# Building a nanobody interface on acetate CoA-transferase YdiF, edit by edit

The target is acetate CoA-transferase YdiF from a Clostridiales bacterium, and the binder is a nanobody.

Target sequence: MAQQFDFYDGGGIKTCFMGGYEVDRYGNVNAHVVNKRFAGIGGFANITTATPNVVFCMTFTAIGLAAERNDGGIKIAHEGKTPKFKPEIEAISFSAKHARLRGQRVLYVTERCVFELGEQGLELMEVYPGIDLNRDILERLDFMPGIRPGIE

Starting nanobody: QVQLVESGGRLVQTGGSLRLSCAASGDTSSIFVMGWFRQAPGKEREFVAAILWGGGTTYYADSVAGRFTISRDNAKNTVALQMNSLKPEDTAIYYCAALVVNPDFGRYQYWGQGTQVTVSS

A model of the two together, with the target as the first chain:
């Protein structure tokens, strides 16, 4: 039977895999609601501040999203109605500013692409096969992320 | 629903090598991360290695870094763990795990049944 909890490897270790509800252009994450079910609020803060690599796993959109994987890559069969990557969020569970000060590497892994926390905020690091950079990512954002040279 | 099946666990000597394999089936389009965990008798299950399903970025526990390599074959929905320079401390049941993200309501972690690796002195 499947259980709802995040991939993490305990204290004193290098990488945690966490859920995120929403992320802003600066790389801040609201994860309060999503991570509440597995570790409690204090556990989330301790884990995410103690590890040098933090990986947020979340969909790019929600409400109706259906993505399919085949030999040609990822196909967005039905696009979600609700963006999860926004210009700015109000409730911050994980601060991008503090993560940079701690020297943490932060990734935001979705079904279609990967962002990394850069000095200026979110930087698009990878676009998965089958995904169109403009149609499936940039045109669905109300902000412009950094884009890694040579993306694609 | 995702099903995971491990294979390749066996008895090997200290210093030896072994390759584990894990096949994912079912609704695999929502897999975000696949990885390996292990559990020795009397200990908690611990993280070993993980790979991002789309892009191939890898992560390793300190205890196995430089000795173990995780890899994937997305066409076959498989992940492998190449284990080199094995030590008696690596003796454990090795579990394949998949992190699945449901766009509307959450994240799910699926586990295989485990495969026994025994490293003899």

Nothing here was tested at the bench: the structures and the effects on binding are all model predictions. Residues are numbered sequentially along each chain shown, not by an antibody scheme.

## 1. Phe32Trp/Gly106Ser

Phe32, in CDR1, lay against the target's Cys57, Met58, Thr59, Val109, Thr110 and Glu111. Gly106, in CDR3, had no steady contact with the target. This design swapped the phenylalanine for a larger aromatic and gave the glycine a small polar side chain.

Set against the starting template, the double edit was predicted to bind far worse, so the template stayed as it was. The model could not place either new side chain reliably, which leaves no contacts to explain the drop and no way to divide the blame.

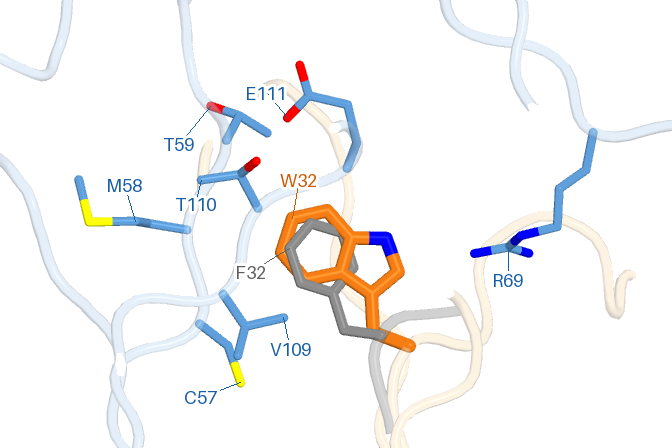
Close-up of Phe32Trp, with the old side chain in gray, the new one in orange and the target's Cys57, Met58, Thr59, Arg69, Val109, Thr110 and Glu111 in blue. These views use one predicted model apiece and draw its polar contacts as dashes; the text follows the consensus of the predictions, so the two can differ.

## 2. Phe32Pro

The same CDR1 position, this time alone. Phe32 still had its six target neighbors, and proline is much smaller and not aromatic.

If the binder is given Phe32Pro, it will likely bind the target worse; the template was kept. Pro32 held on to only Cys57 and Val109. Elsewhere, Trp53 picked up the target's Ile74 and Tyr128, and Asn77 formed a hydrogen bond with Arg69, yet the prediction still fell. The likely reason is the nonpolar contact surface lost with the phenyl ring.

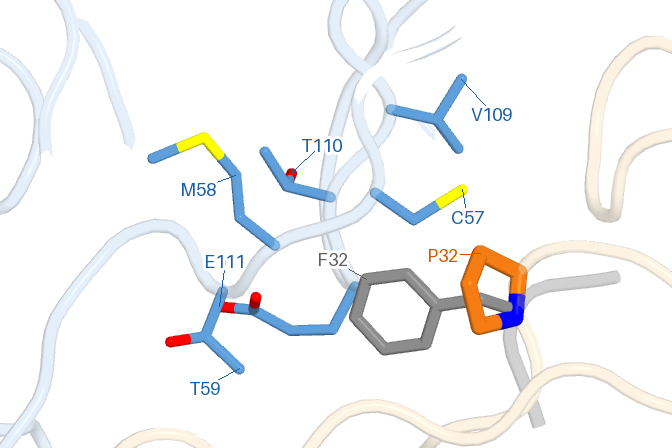
Close-up of Phe32Pro beside the target's Cys57, Met58, Thr59, Val109, Thr110 and Glu111.

## 3. Phe32Tyr/Gly54Tyr

Tyrosine keeps the ring at position 32 and adds a hydroxyl. The second edit put another tyrosine at Gly54, a CDR2 residue that made only slight contact with the target's Glu126 and Tyr128.

The model suggested that the pair left affinity lower than before, so neither edit was carried forward. Tyr32 gained hydrogen bonds to Glu111, one of them to its backbone, and stayed against Val109 and Thr110, but lost Cys57, Met58 and Thr59. Tyr54 reached Arg69, Ile74 and Tyr128. Perhaps the new polar contacts did not repay the lost nonpolar ones, though the pair cannot be separated.

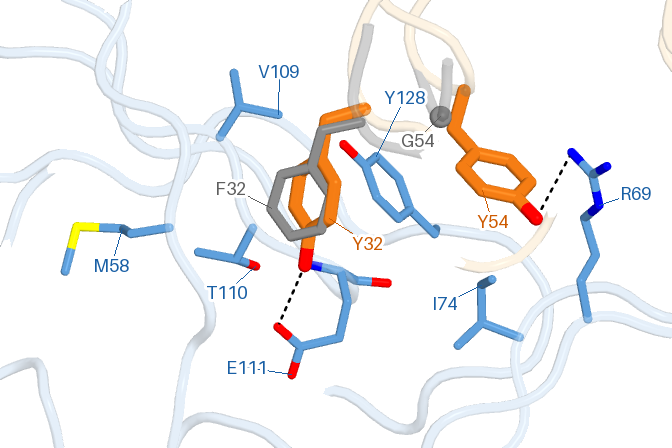
Close-up of Phe32Tyr and Gly54Tyr beside the target's Met58, Arg69, Ile74, Val109, Thr110, Glu111 and Tyr128.

## 4. Leu52Ile/Ala98Phe

Leu52, in CDR2, made marginal contact with the target's Phe17, Val55, Leu107 and Val109. Ala98, in CDR3, just grazed Phe7. One edit reshaped a nonpolar side chain; the other turned a small one into a large aromatic.

The affinity of this variant was predicted to come out ahead, and both edits became part of the template. Ile52 settled against Val109, while Phe98 still only grazed Phe7. Trp53 gained contacts with Gly72 and Tyr128, and the backbone of Gly55 formed a hydrogen bond with Glu126; Phe32 lost Thr59. The fuller CDR2 contact may account for the gain, but the share of each edit is unknown.

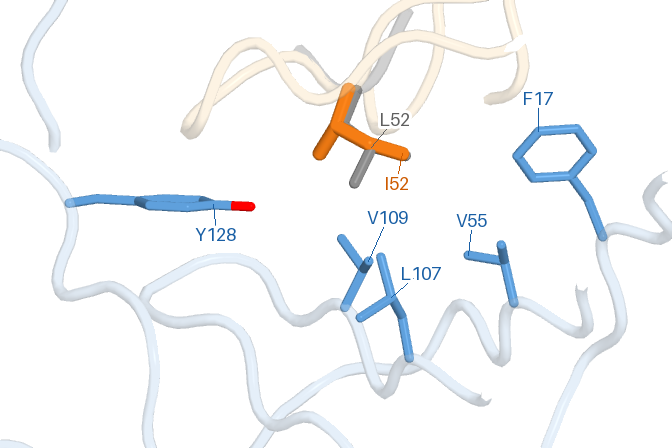
Close-up of Leu52Ile beside the target's Phe17, Val55, Leu107, Val109 and Tyr128.

## 5. Val101Met/Phe105Leu

Both positions are in CDR3. Val101 packed against the target's Cys57 and Met58; Phe105 had no steady contact.

This change was predicted to hurt binding, and the template did not move. Met101 kept Cys57 but lost Met58, and Leu105 found nothing steady to touch. Further off, Tyr59 lost Asn53 and Val55, and Arg107 lost Gly19, while Trp111 gained Gln3. Longer, more flexible methionine may fit less well than compact valine, but the second edit clouds that reading.

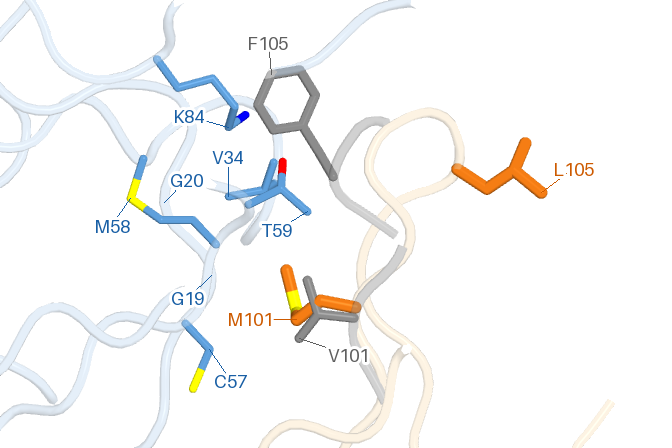
Close-up of Val101Met and Phe105Leu beside the target's Gly19, Gly20, Val34, Cys57, Met58, Thr59 and Lys84.

## 6. Tyr59Phe

Tyr59, in CDR2, packed against the target's Thr15, Phe17, Asn53 and Val55. The edit removed only its hydroxyl.

Tyr59Phe was expected to make the binder more potent than the template, and it was carried forward. Phe59 kept all four contacts, and Phe32 regained Thr59. The old hydroxyl had no hydrogen bond to the target in the model, so a likely reason is that losing a polar group suited this largely nonpolar contact.

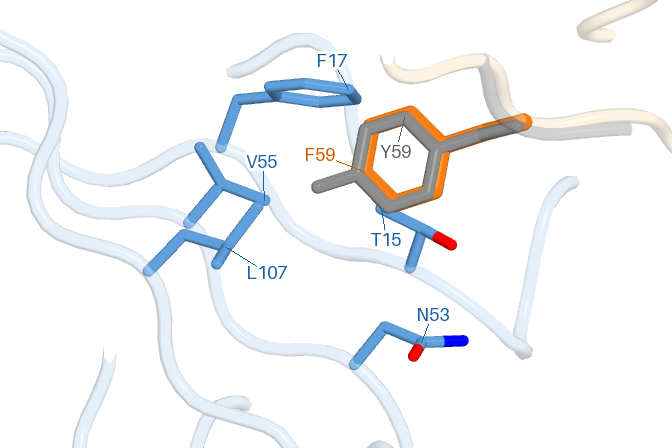
Close-up of Tyr59Phe beside the target's Thr15, Phe17, Asn53, Val55 and Leu107.

## 7. Phe59Gln/Phe105Trp

Position 59 again, now from phenylalanine to a polar amide. In the updated template, Phe105 packed against the target's Tyr21, Ala62 and Lys84, and it became tryptophan.

Against the template, this design was computed to be strongly negative for binding, and it was dropped. Gln59 lost all four of its predecessor's contacts and touched Leu107 instead. Trp105 kept none of the old packing, though its backbone formed a hydrogen bond with Gln4. Phe47 moved onto Thr15 and Phe17, and Trp53 exchanged Tyr128 for Ile74. A polar side chain probably suits the spot beside Phe17 and Val55 poorly, but Phe105Trp may share the blame.

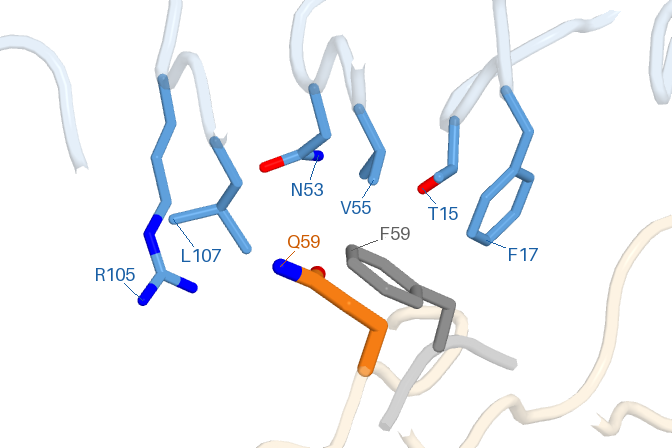
Close-up of Phe59Gln beside the target's Thr15, Phe17, Asn53, Val55, Arg105 and Leu107.

## 8. Gly54Leu/Leu99Arg

Gly54 still made slight contact with the target's Glu126 and Tyr128. Leu99, in CDR3, packed against Phe7 and Cys57, and here it received a long, positively charged side chain.

If the binder is given both edits, it will likely bind the target much worse, so the template stood. Leu54 packed against Ile74 and Tyr128. Arg99 touched Phe7, Phe17 and Met18 but lost Cys57. Its charge had no acidic partner in the model, and placing it among nonpolar residues is a plausible cost. Trp53 also lost Tyr128, and Gly54Leu may have contributed.

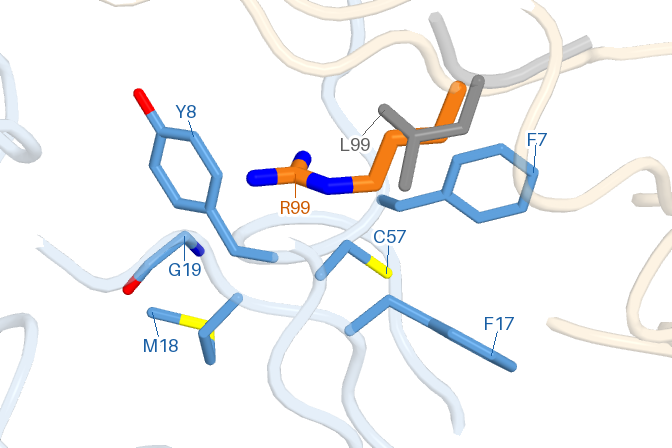
Close-up of Leu99Arg beside the target's Phe7, Tyr8, Phe17, Met18, Gly19 and Cys57.

## 9. Ala50Val

Ala50 sits in CDR2, packed against the target's Phe17. Valine is slightly larger and equally nonpolar.

The affinity of this variant was predicted to come out behind, and the alanine was retained. Val50 kept Phe17 and added Phe7, but Phe32 lost Thr59 and Trp111 lost Phe5. Extra bulk here may cost more elsewhere than it earns locally.

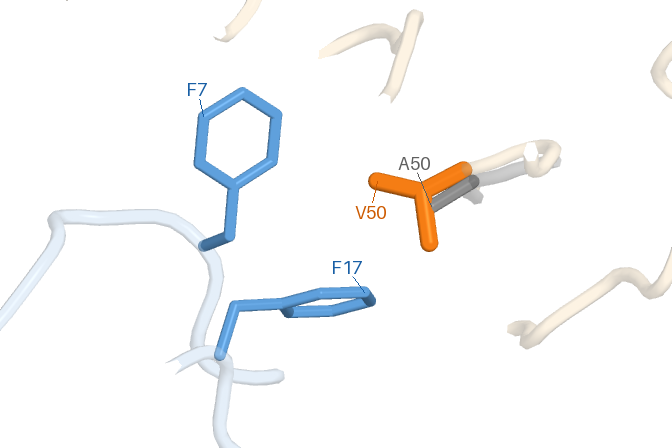
Close-up of Ala50Val beside the target's Phe7 and Phe17.

## 10. Phe59Ser

This design tested position 59 alone, replacing the ring that lay on Thr15, Phe17, Asn53 and Val55 with a small polar side chain.

The model suggested that Phe59Ser left affinity far lower than before, so Phe59 stayed. Ser59 touched only Thr15. New contacts appeared elsewhere, including a hydrogen bond from Arg107 to the backbone of the target's Phe5, without rescuing the prediction. The loss of nonpolar surface is the likely cause.

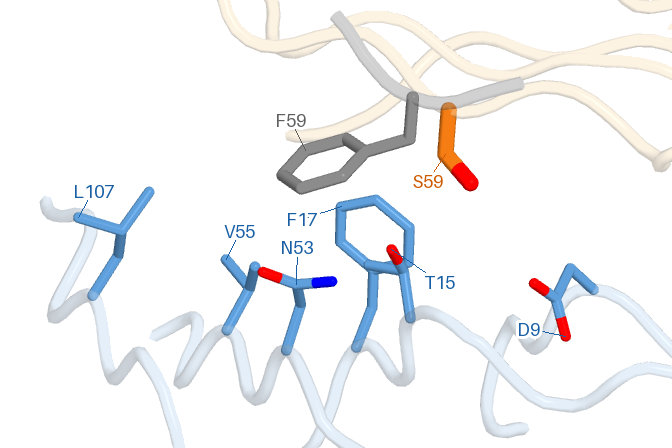
Close-up of Phe59Ser beside the target's Asp9, Thr15, Phe17, Asn53, Val55 and Leu107.

## 11. Thr57Glu/Arg107Tyr

Thr57, in CDR2, just brushed the target's Arg105 and Leu107. Arg107, in CDR3, formed a salt bridge with Asp6 and packed against Met18 and Gly19.

This pair was predicted to be neutral for binding, so the template was not replaced. Glu57 made a salt bridge with Arg105, while Tyr107 gave up the one with Asp6, stayed on Gly19 and formed hydrogen bonds to the backbones of Gly20 and Cys57. One salt bridge gained and one lost may roughly cancel.

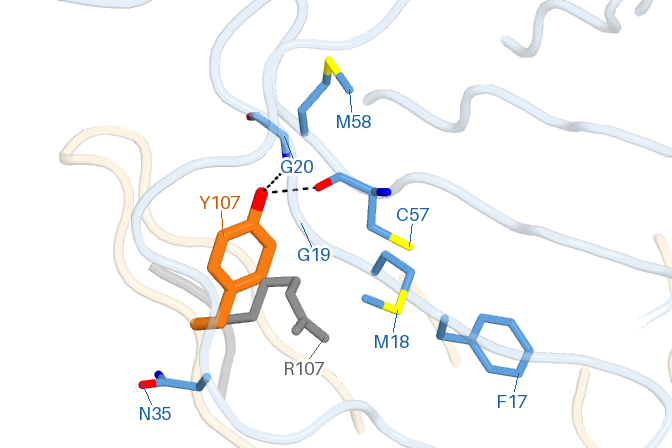
Close-up of Arg107Tyr beside the target's Phe17, Met18, Gly19, Gly20, Asn35, Cys57 and Met58.

## 12. Phe59Leu/Leu99Phe

Both edits exchanged one nonpolar side chain for another. Phe59 had its usual four target neighbors; Leu99 packed against Phe7 and Cys57.

The design was expected to be about as potent as the template, which was left unchanged. Leu59 touched only Leu107, while Phe99 kept Phe7 and swapped Cys57 for Phe17. Phe47 also moved onto Thr15 and Phe17, and Trp53 lost Tyr128. Keeping both positions nonpolar may be why the prediction held, though one edit could be masking the other.

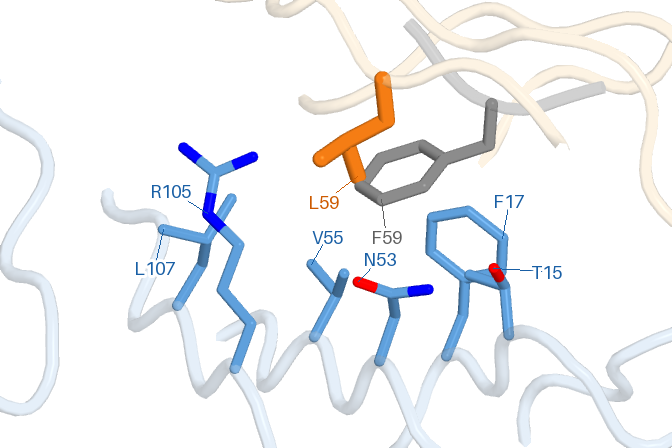
Close-up of Phe59Leu beside the target's Thr15, Phe17, Asn53, Val55, Arg105 and Leu107.

## 13. Trp53Phe

Trp53, in CDR2, packed against the target's Arg69, Gly72, Gly73 and Tyr128. Phenylalanine is aromatic too, but smaller.

Computed against the template, Trp53Phe was negative for binding, and the tryptophan remained. Phe53 kept Arg69 and lost the other three. The smaller ring probably offers too little surface to cover them all.

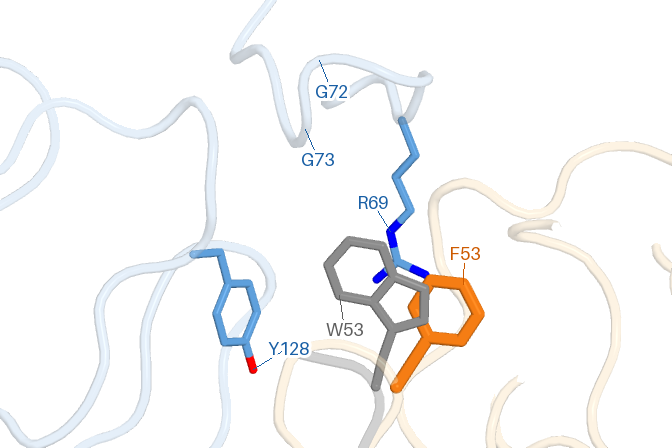
Close-up of Trp53Phe beside the target's Arg69, Gly72, Gly73 and Tyr128.

## 14. Gly54Ser/Val101Ile

Gly54 had its slight contact with Glu126 and Tyr128, and Val101 packed against Cys57 and Met58. Both replacements were modest in size.

If the binder is given these edits, it will likely bind the target worse; neither was kept. Ser54 gained packing and a hydrogen bond with Tyr128, and Ile101 held both of valine's contacts. The only loss was Phe59 against Asn53. These contacts do not really explain the result.

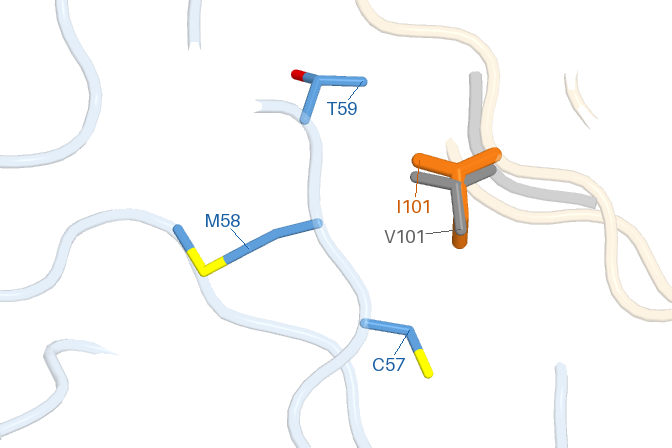
Close-up of Val101Ile beside the target's Cys57, Met58 and Thr59.

## 15. Ser29Thr/Thr57Trp

Ser29, in CDR1, made a hydrogen bond to Arg69 through its backbone. Thr57 still only brushed Arg105 and Leu107, and here it became a large aromatic.

The affinity of this variant was predicted to come out ahead, and both edits joined the template. Thr29 kept the backbone hydrogen bond. Trp57 packed against Leu107, Val114 and Met125, and Trp111 gained Asp6, although Gly55 lost its hydrogen bond with Glu126. The broad nonpolar surface of Trp57 is the likelier source of the gain, but the edits were not tested apart.

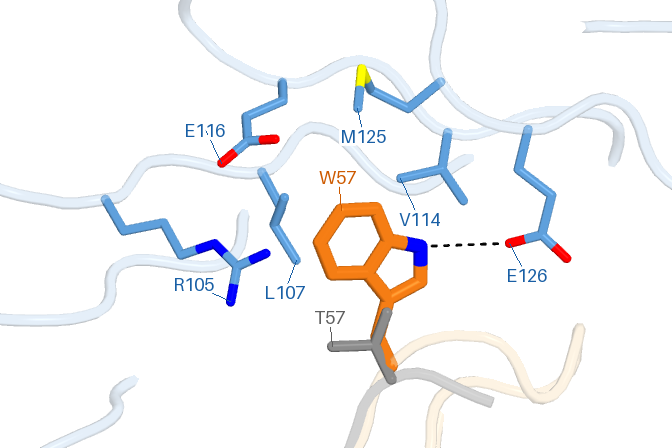
Close-up of Thr57Trp beside the target's Arg105, Leu107, Val114, Glu116, Met125 and Glu126.

## 16. Ser30Asn/Gly56Ala

Both residues sit at the margin: Ser30, in CDR1, grazed the target's Arg69, and Gly56, in CDR2, grazed Glu126.

The model suggested that this pair left affinity where it was, so the template carried on unedited. Asn30 and Ala56 grazed the same residues as before, and the one recorded loss was Trp111 against Asp6. Small changes at such lightly used positions may simply have little to act on.

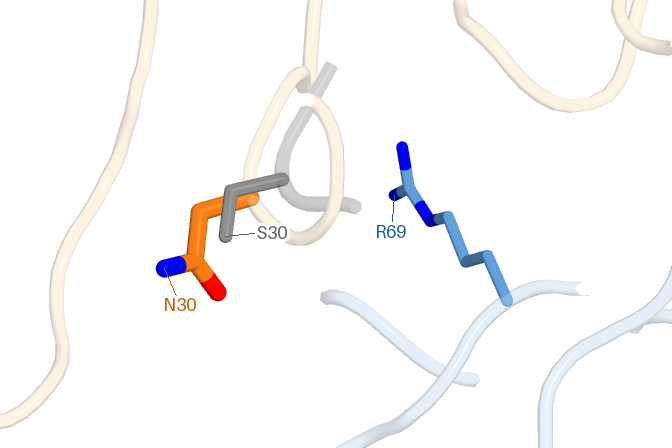
Close-up of Ser30Asn beside the target's Arg69.

## 17. Trp57Met

Trp57 packed against the target's Leu107, Val114 and Met125. Methionine is also nonpolar, but slimmer and not aromatic.

This edit was predicted to hurt binding, and Trp57 was kept. Met57 touched the same three residues, while Phe59 lost Asn53 and Arg107 lost Tyr8. The smaller, non-aromatic side chain probably covers those neighbors less fully.

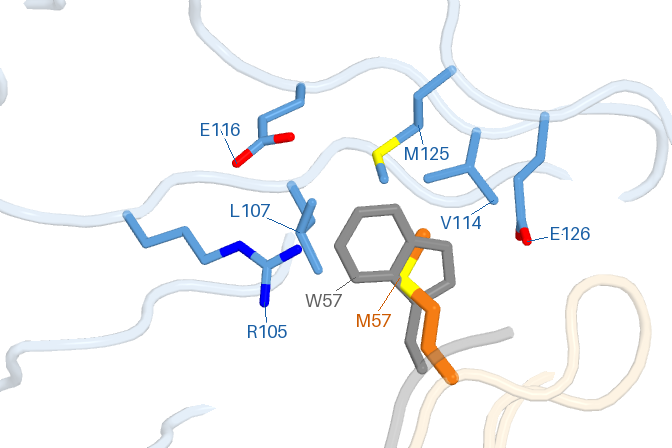
Close-up of Trp57Met beside the target's Arg105, Leu107, Val114, Glu116, Met125 and Glu126.

## 18. Ile31Glu/Ala50Phe

Ile31, in CDR1, made a backbone hydrogen bond to Arg69, and Ala50 packed against Phe17. One edit added a negative charge, the other a large ring.

The design was expected to be far less potent than the template, and it was not adopted. Glu31 kept the backbone bond and added a salt bridge with Arg69, and Phe50 stayed on Phe17. However, Arg107 lost Gly19, Gln109 lost its hydrogen bond to the backbone of Phe7, and Trp111 lost Asp6. Bulk at position 50 is a plausible cause, as valine there also did worse, but Ile31Glu cannot be cleared.

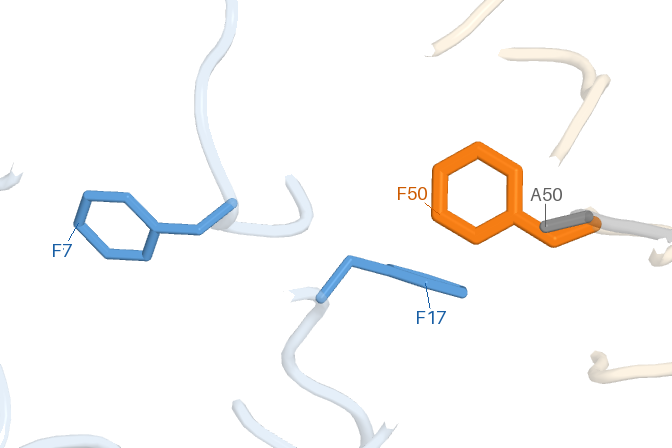
Close-up of Ala50Phe beside the target's Phe7 and Phe17.

## The final design

The best design overall was the template set by Ser29Thr/Thr57Trp, which also carries Leu52Ile, Ala98Phe and Tyr59Phe. It was predicted to bind far better than the starting nanobody, with a confidently modelled interface.

Final nanobody: QVQLVESGGRLVQTGGSLRLSCAASGDTTSIFVMGWFRQAPGKEREFVAAIIWGGGWTFYADSVAGRFTISRDNAKNTVALQMNSLKPEDTAIYYCAFLVVNPDFGRYQYWGQGTQVTVSS

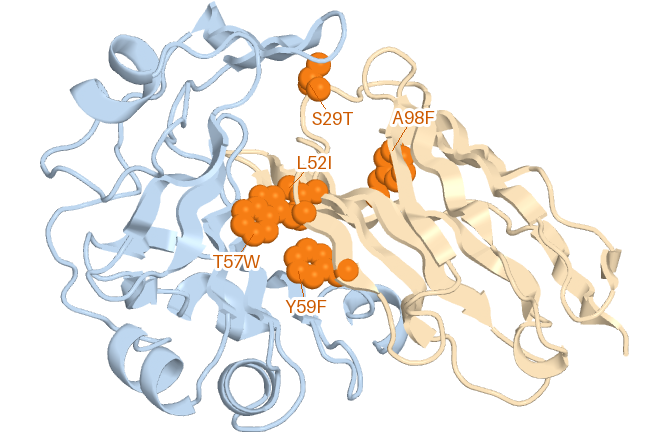
The whole final complex, with the target in pale blue, the binder in pale orange and the side chains that differ from the start as orange spheres.

## What this target wants from a binder

The predictions favor a mostly nonpolar, aromatic surface, anchored by CDR2.

Position 59 wants a sizeable nonpolar side chain against Phe17 and Val55. Phenylalanine beat tyrosine, and serine alone was very costly. Glutamine failed in a pair, while leucine held level in another. Position 53 favors tryptophan over phenylalanine. Position 57 favors tryptophan over methionine for covering Leu107, Val114 and Met125; glutamate there was neutral, but only alongside a second edit.

In CDR1, keep Phe32. Proline alone did worse, and tryptophan and tyrosine did worse in pairs. In CDR3, Leu99 is best left nonpolar: arginine came with a large loss and phenylalanine with none, both in pairs. Val101 looks worth keeping, though its two replacements were also tested only in pairs.

Avoid bulk at Ala50, where valine alone did worse and phenylalanine fell far behind in a pair. Be wary of replacing Gly54, since tyrosine, leucine and serine all appeared in losing pairs. Finally, an added hydrogen bond or salt bridge was no guarantee of a better prediction; keeping the nonpolar packing intact seemed to matter more.